The target was the NERD domain-containing protein from Streptomyces calidiresistens.

Target sequence: MGTALDRLEPAGRRTLHSLPLPARAVLAHLTIGPGGVFAVHTVHAGGAPVVIGAPAGAEPAGDLIRVGSRTEPHPRLARRAAVRAARVLGRAAGEPVEVRPVLAVVAGRIRMVRRPADLPVLDMTDGTPPAVLDRGTPVLKPDRVEYLHALARDRRNWREE

Starting binder sequence: SFSFDFKNMSPDELLVSAMRLIDELIDKYKDPESQEKFDDLEDKLLQFFKGDNIEVDEDGKVIPSDELLSLLQEIESYQNQ

A model of the two together, with the target as the first chain:
């Protein structure tokens, strides 16, 4: 996953890896580019089936997925990581910073029962480039990308102290 | 407004109920200190449900450990503040 995101640097996207979050959590990747700021939560499925959209009526918020035989809260974790990253960057910038969640599945066989409206899901099983994050009208100018990247790369901004 | 009735809840049902309560707290208390507090509580909660910390009876209903009970009680305590 990290190598695929790093390949976007010539296109003006900057990626940071393994950023610390409170309570010993770790954000796998934060990527900043013309399409916005994304917090990328990875699911290493180990070849297992990954069912997204859970059986009908099982949970109303779409906070759970199935990974093999287990129900796991990866969509919830992804959304929380984006909120935490937005707080870190917002405090460092002194103004609100929007961070959007992404669920990246690595080595999984995805079955999309219901597509989440507010949570992009990437199939990274074969290292497919995540250039889709920058499709459409740019929302960040190059100077803004570099500014947010400079704030995010300062690991002191991610410490609880 | 939530009361955790363990005798009638599976681990998935308990997790969903606890996440809903945390969502209510996050919506109710907008200051940064409260937001961080509820985020930390949720992270602890989610780690319980990803580890081997949830025991169930023969009907699949939660038998709560003291640690899980303390966490859930802490989450509920903020509902009344």
């Amino acid at each position: 996953m990290g190598t695929a995101l790093d390949r976007l640097e010539p296109a003006g996207r900057r990626t940071l890896h393994s950023l610390p979050l409170p309570a010993r959590a770790v954000l796998a990747h934060l990527t900043i580019g013309p399409g916005g700021v994304f917090a990328v939560h990875t699911v290493h499925a180990g070849g297992a089936p990954v069912v997204i959209g859970a059986p009908a009526g099982a949970e109303p918020a779409g906070d759970l997925i199935r990974v093999g035989s287990r129900t796991e809260p990866h969509p919830r974790l992804a959304r929380r990581a984006a909120v935490r990253a937005a707080r870190v960057l917002g405090r460092a910038a002194g103004e609100p910073v929007e961070v959007r969640p992404v669920l990246a599945v690595v080595a999984g066989r995805i079955r999309m029962v219901r597509r989440p409206a507010d949570l992009p899901v990437l199939d990274m099983t074969d290292g497919t480039p995540p250039a889709v994050l920058d499709r459409g009208t740019p929302v960040l100018k190059p100077d803004r990308v570099e500014y947010l990247h400079a704030l995010a790369r300062d690991r002191r901004n991610w410490r609880e102290e | 407004s939530f009361s955790f009735d363990f005798k009638n809840m599976s681990p998935d049902e308990l997790l969903v109920s606890a996440m809903r309560l945390i969502d209510e707290l996050i919506d109710k208390y907008k200051d940064p200190e409260s937001q961080e507090k509820f985020d930390d509580l949720e992270d602890k909660l989610l780690q319980f449900f990803k580890g081997d910390n949830i025991e169930v009876d023969e009907d699949g209903k939660v038998i709560p450990s003291d640690e899980l009970l303390s966490l859930l009680q802490e989450i509920e305590s903020y509902q009344n503040q």

All structures and binding effects described here were computed, and none was measured.

When the first trial introduced V to A at position 16 of the starting binder, predicted binding declined. V16, in the first helix, had only grazed target L64, yet the alanine variant could not be placed reliably on the target. So light a contact hardly explained the loss, and the starting design remained the current lead.

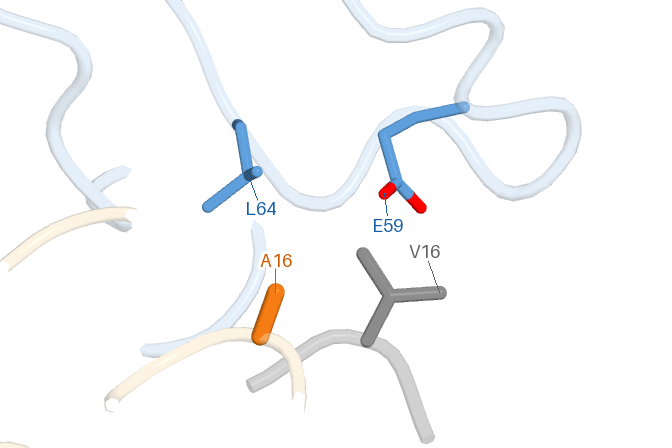
V to A at position 16 near target E59 and L64, with the old side chain gray, the new one orange and target residues blue. The close-ups each come from a single predicted structure, whose polar contacts are dashed; the text follows the consensus of the predictions, so the two can differ.

The second trial concerned D to W at position 23, and modelled binding worsened. D23, also in the first helix, had formed a salt bridge with target R76, whereas the variant had no convincing bound arrangement. A bulky, neutral indole probably made a poor substitute for a carboxylate beside that arginine.

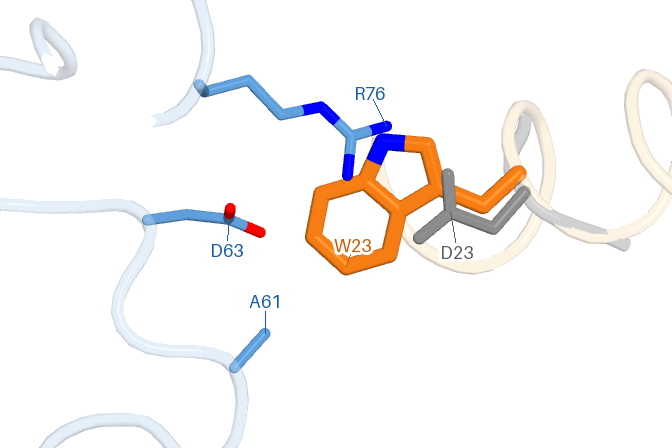
D to W at position 23, laid onto the earlier design's pose, with target A61, D63 and R76.

Next came the variant with D to E at position 40, predicted to be an equivalent binder. In the second helix, D40 had paired with target R84 but also sat near the like charge of target E160. The binder shifted, and E40 rested against target A23 instead. Losing an attraction and a repulsion together may have evened out, and the substitution was not kept.

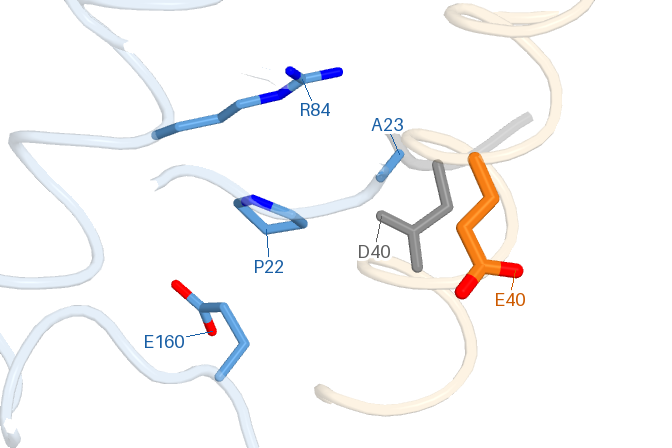
D to E at position 40, with target P22, A23, R84 and E160.

Combining M to Q at position 19, I to L at position 26 and E to W at position 36 left the computed hold on the target looser. M19 had lain against target D63, L64 and R76, with a backbone hydrogen bond to R76, while I26 had brushed target R80 and E36 had brushed R87 and R91. No dependable placement emerged. Making position 19 polar was a plausible cause, though the substitutions could not be separated.

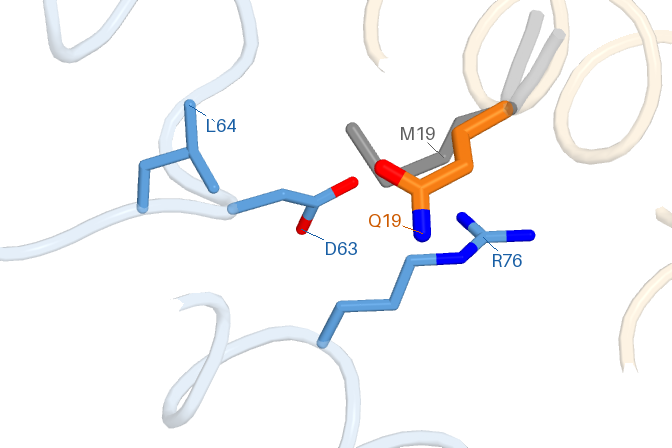
M to Q at position 19, with target D63, L64 and R76.

R to K at position 20 left predicted affinity essentially as it was. Neither side chain held a steady contact from this spot in the first helix, and the positive charge was conserved. Binder D39 and D43 picked up interactions with target R80, but without evident benefit, so R20 stayed.

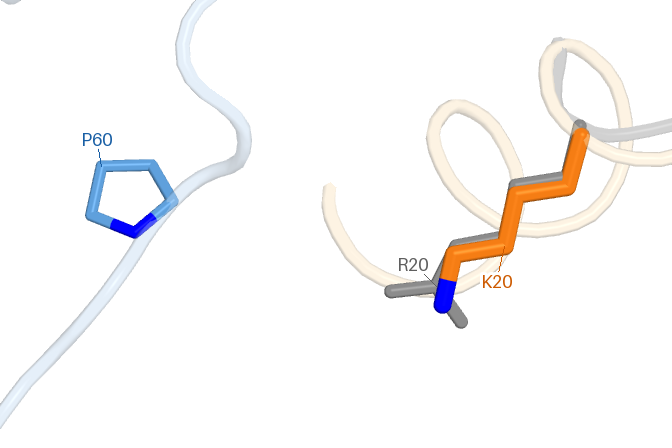
R to K at position 20, with target P60.

When R to F at position 20, D to E at position 23 and D to K at position 39 were introduced together, predicted binding fell sharply. D23 had paired with target R76, and D39, in the second helix, had bridged to target R80 and R87 while lying against R84. The variant found no credible binding position. A lysine facing those arginines was the likeliest culprit, although it was never tested alone.

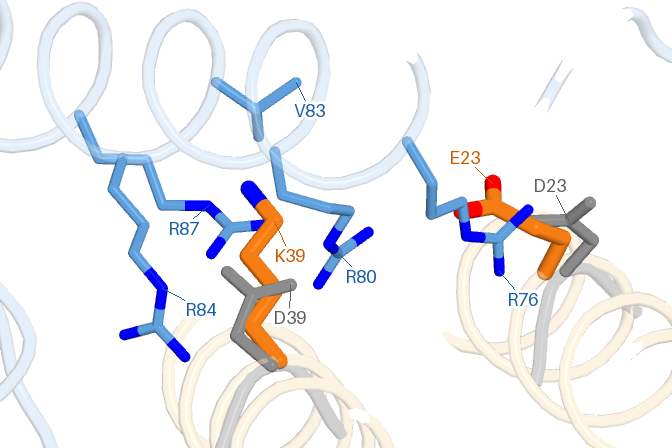
D to K at position 39 and D to E at position 23, laid onto the earlier design's pose, with target R76, R80, V83, R84 and R87.

The next trial examined K to M at position 50, and modelled binding improved. K50, in the second helix, had only skimmed target P73, H74 and L77. M50 packed against all of them and E72, and made a backbone hydrogen bond to target R70. An uncharged, flexible side chain presumably suited this partly nonpolar patch better. The binder also shifted, with D39 and D43 gaining interactions with target R80 and D39 replacing D40 as a salt-bridge partner of R84. This variant became the current lead.

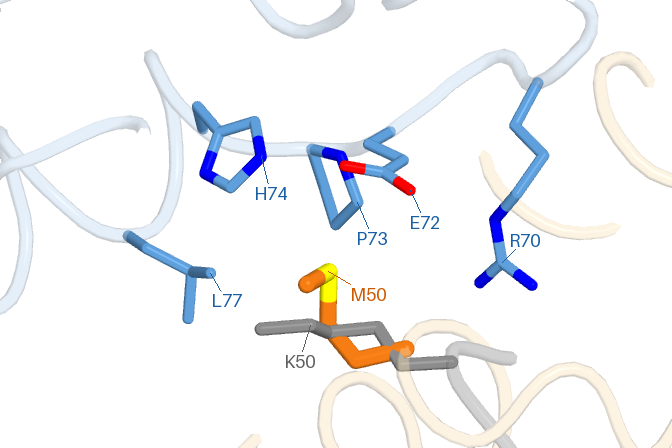
K to M at position 50, with target R70, E72, P73, H74 and L77.

For the variant with G to N at position 51, the computed verdict was an equivalent binder. Neither residue, just beyond M50, engaged the target consistently, and the glycine was retained.

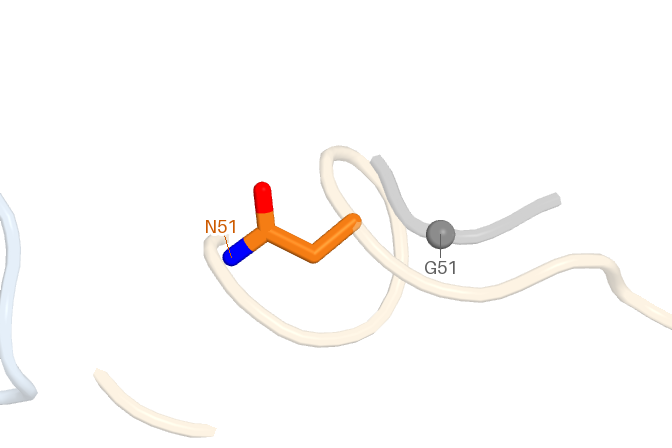
G to N at position 51, with no target residue close enough to draw.

Together, D to E at position 39, E to D at position 42 and M to Q at position 50 left the predicted hold about where it had been. E39 bridged to target R80 and R87 where D39 had bridged to R80 and R84, and D42 preserved the pairing with R76 and R80. Q50 kept the hydrogen bond to target R70 but packed only on P73. New salt bridges, from binder E36 to target R91 and from D40 to R84, may have offset the lost packing. The current lead stood.

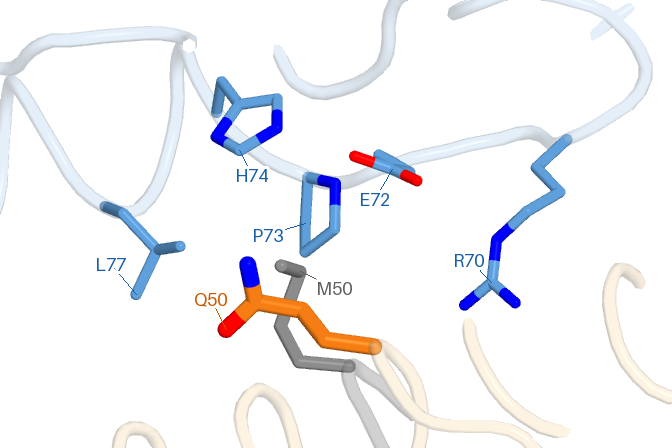
M to Q at position 50, with target R70, E72, P73, H74 and L77.

The combination of F to A at position 6, D to E at position 12 and M to F at position 19 improved predicted affinity. Position 6, in a loop, made no lasting contact either way. E12 gave up the hydrogen bond from D12 to target T71 but lay against both T71 and L64. Where M19 had by then rested only on target R76, F19 covered D63, P73 and R76, as might be expected of a flat ring beside proline and arginine. Binder R20 also gained a salt bridge to target D63, and Q35 a hydrogen bond to R87, while L46 lost some packing. No single substitution could be credited, and all three passed into the current lead.

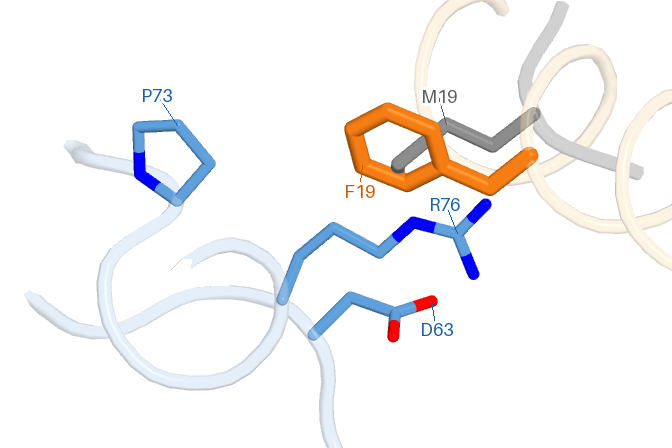
M to F at position 19, with target D63, P73 and R76.

When F to H at position 19, R to Q at position 20 and D to S at position 23 entered the current lead, computed binding dropped steeply. The original residues had supplied the aromatic packing and the salt bridges to target D63 and R76, and no trustworthy complex was obtained without them. Removing both charges while making the ring more polar probably undermined the first helix's attachment.

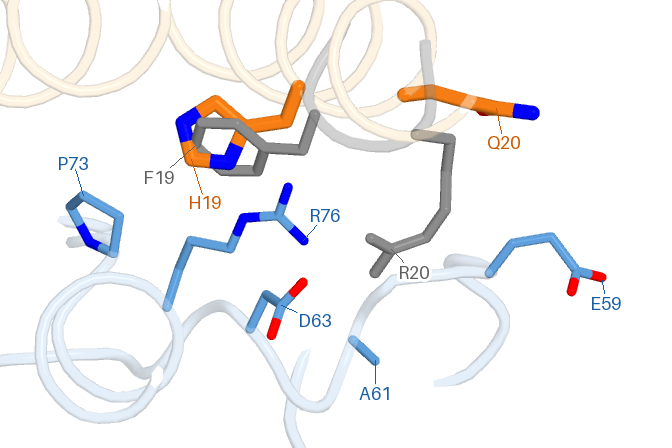
F to H at position 19 and R to Q at position 20, with target E59, A61, D63, P73 and R76.

The following trial isolated R to L at position 20, and predicted binding worsened. R20 had paired with target D63, albeit close to the positive R76, whereas L20 made no stable contact. The hydrogen bond between binder M50 and target R70 also disappeared. Given the earlier tolerance of lysine, positive charge seemed useful here, and arginine was kept.

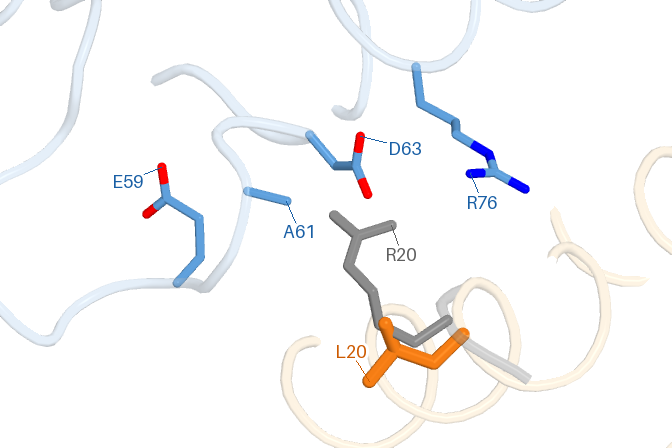
R to L at position 20, with target E59, A61, D63 and R76.

The variant with I to V at position 22, Q to K at position 35 and E to D at position 36 was modelled as an impaired binder. Position 22 stayed at the fringe of target R76. K35 lost the glutamine's hydrogen bond and packing with target R87, perhaps through charge repulsion. D36 gained a salt bridge to R87, but those from binder R20 to target D63 and from D39 to R84 vanished. None of these substitutions was carried forward.

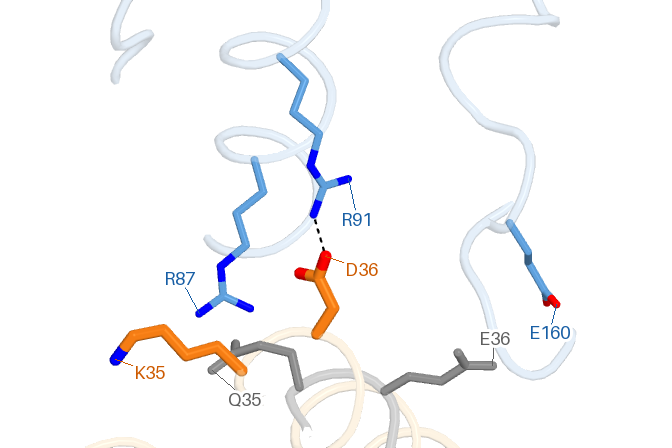
E to D at position 36 and Q to K at position 35, with target R87, R91 and E160.

L to I at position 46 left the predicted hold on the target tighter. From the second helix, L46 had been packing only on target P73, while I46 reached both P73 and L77. Binder E42 meanwhile exchanged its salt bridge to target R80 for packing on R76. Branching nearer the backbone apparently fitted this nonpolar patch better, and the variant became the current lead.

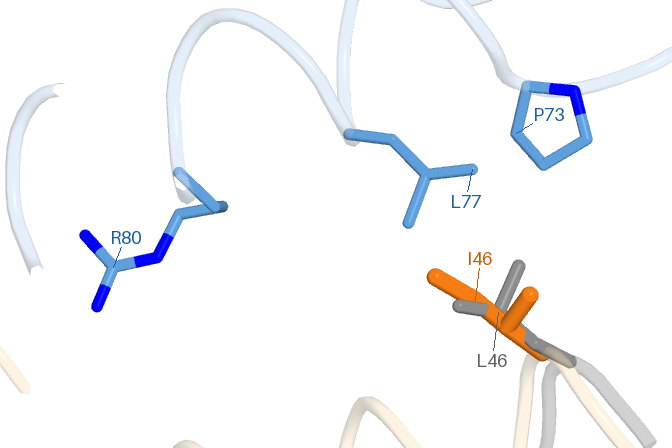
L to I at position 46, with target P73, L77 and R80.

Substituting F to L at position 2, V to N at position 16 and E to D at position 42 weakened computed affinity. Position 2 stayed clear of the target, and D42 added a salt bridge to target R80 alongside the one to R76. V16, however, had nestled against target P60 and L64, whereas N16 only skirted G57, E59, D63 and L64. Binder D23 also came near the like charge of target D63. Lost hydrophobic packing was a reasonable but unproven explanation, and the set was dropped.

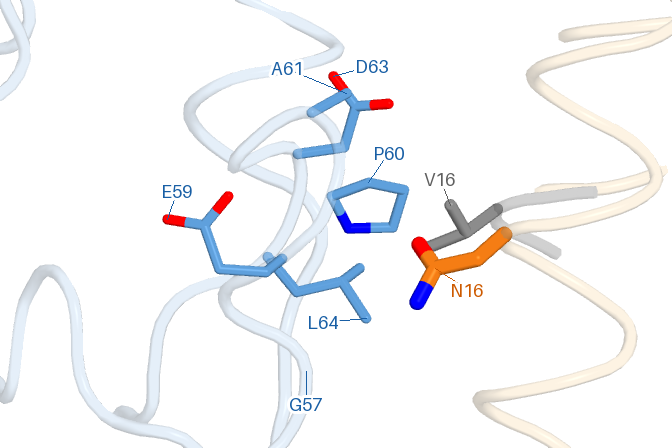
V to N at position 16, with target G57, E59, P60, A61, D63 and L64.

When E to A at position 33 was introduced, predicted binding held steady. Neither residue at this site in the second helix had a persistent target partner. Extra packing elsewhere, on target P22, A23 and T71, brought no clear gain, so E33 remained.

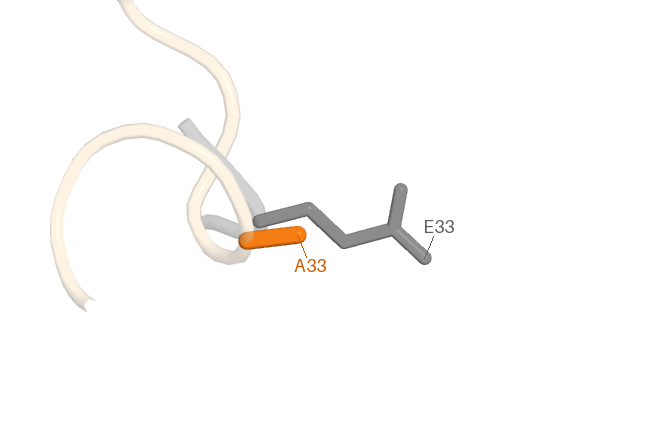
E to A at position 33, with no target residue close enough to draw.

Another trial joined V to A at position 16, F to D at position 49 and M to F at position 50, and modelled binding worsened greatly. A16 touched target E59 in place of P60 and L64. D49 made a backbone hydrogen bond to target R70, which F49 had merely grazed, while F50 lost that bond but spread over E72, P73, H74 and L77. The salt bridge from binder R20 to target D63 also broke. Alanine at 16 had been unfavorable alone, but the contacts did not fully explain so large a decline. The current lead was unchanged.

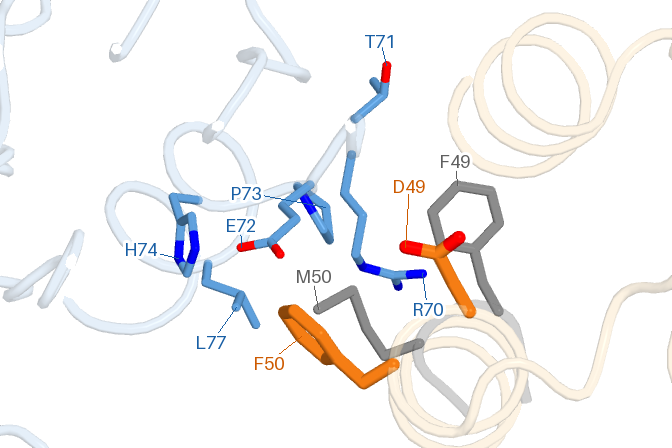
M to F at position 50 and F to D at position 49, with target R70, T71, E72, P73, H74 and L77.

The variant carrying F to R at position 19, D to Y at position 43 and D to W at position 52 was predicted to be a severely impaired binder. F19 had packed against target R76 and its neighbors, D43 had paired with target R84, and D52, in a loop, had paired with R70. The variant could not be positioned with any certainty. Adding positive charge while removing acids probably clashed with this arginine-rich surface, and the set was discarded.

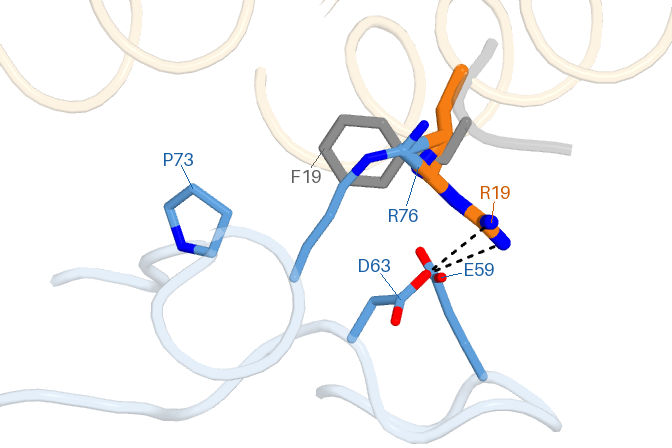
F to R at position 19, with target E59, D63, P73 and R76.

The best design overall carried F to A at position 6, D to E at position 12, M to F at position 19, L to I at position 46 and K to M at position 50. It was predicted to bind far better than the start, with a confidently modelled interface.

Final binder sequence: SFSFDAKNMSPEELLVSAFRLIDELIDKYKDPESQEKFDDLEDKLIQFFMGDNIEVDEDGKVIPSDELLSLLQEIESYQNQ

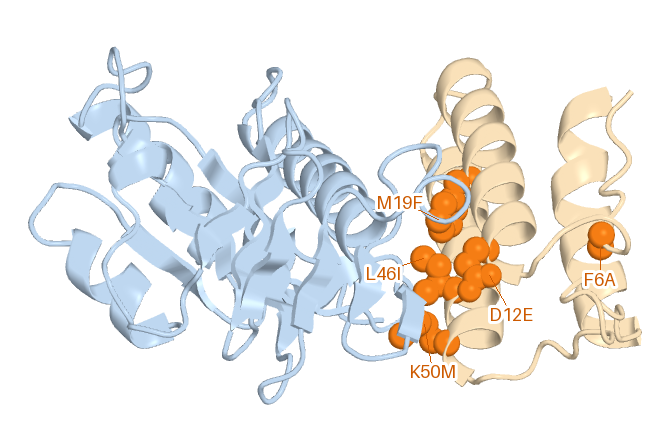
The final complex, with the target pale blue, the binder pale orange and side chains that differ from the start as orange spheres.

The predictions favored a binder that met this target's arginines with acids: D23 and E42 at target R76, D39 at R80, R84 and R87, D43 at R84, and D52 at R70. Swapping aspartate and glutamate at 39 and 42 was tolerated in one combination. Neutral Q35 hydrogen-bonded to target R87, while binder position 20 preferred a positive side chain, within reach of target D63.

Among these charges, the models favored fitted nonpolar contacts: V16 on target P60 and L64, F19 on D63, P73 and R76, I46 on P73 and L77, and M50 on E72 and P73, with E12 lying against target L64 and T71. The gains at 46 and 50 were the best supported, having each come from a single substitution. The predictions argued against alanine at 16, tryptophan at 23 and leucine at 20. On the weaker evidence of combined substitutions, they also argued against polar or charged residues at 16 and 19, lysine at 35 or 39, and aromatics in place of the acids at 43 and 52.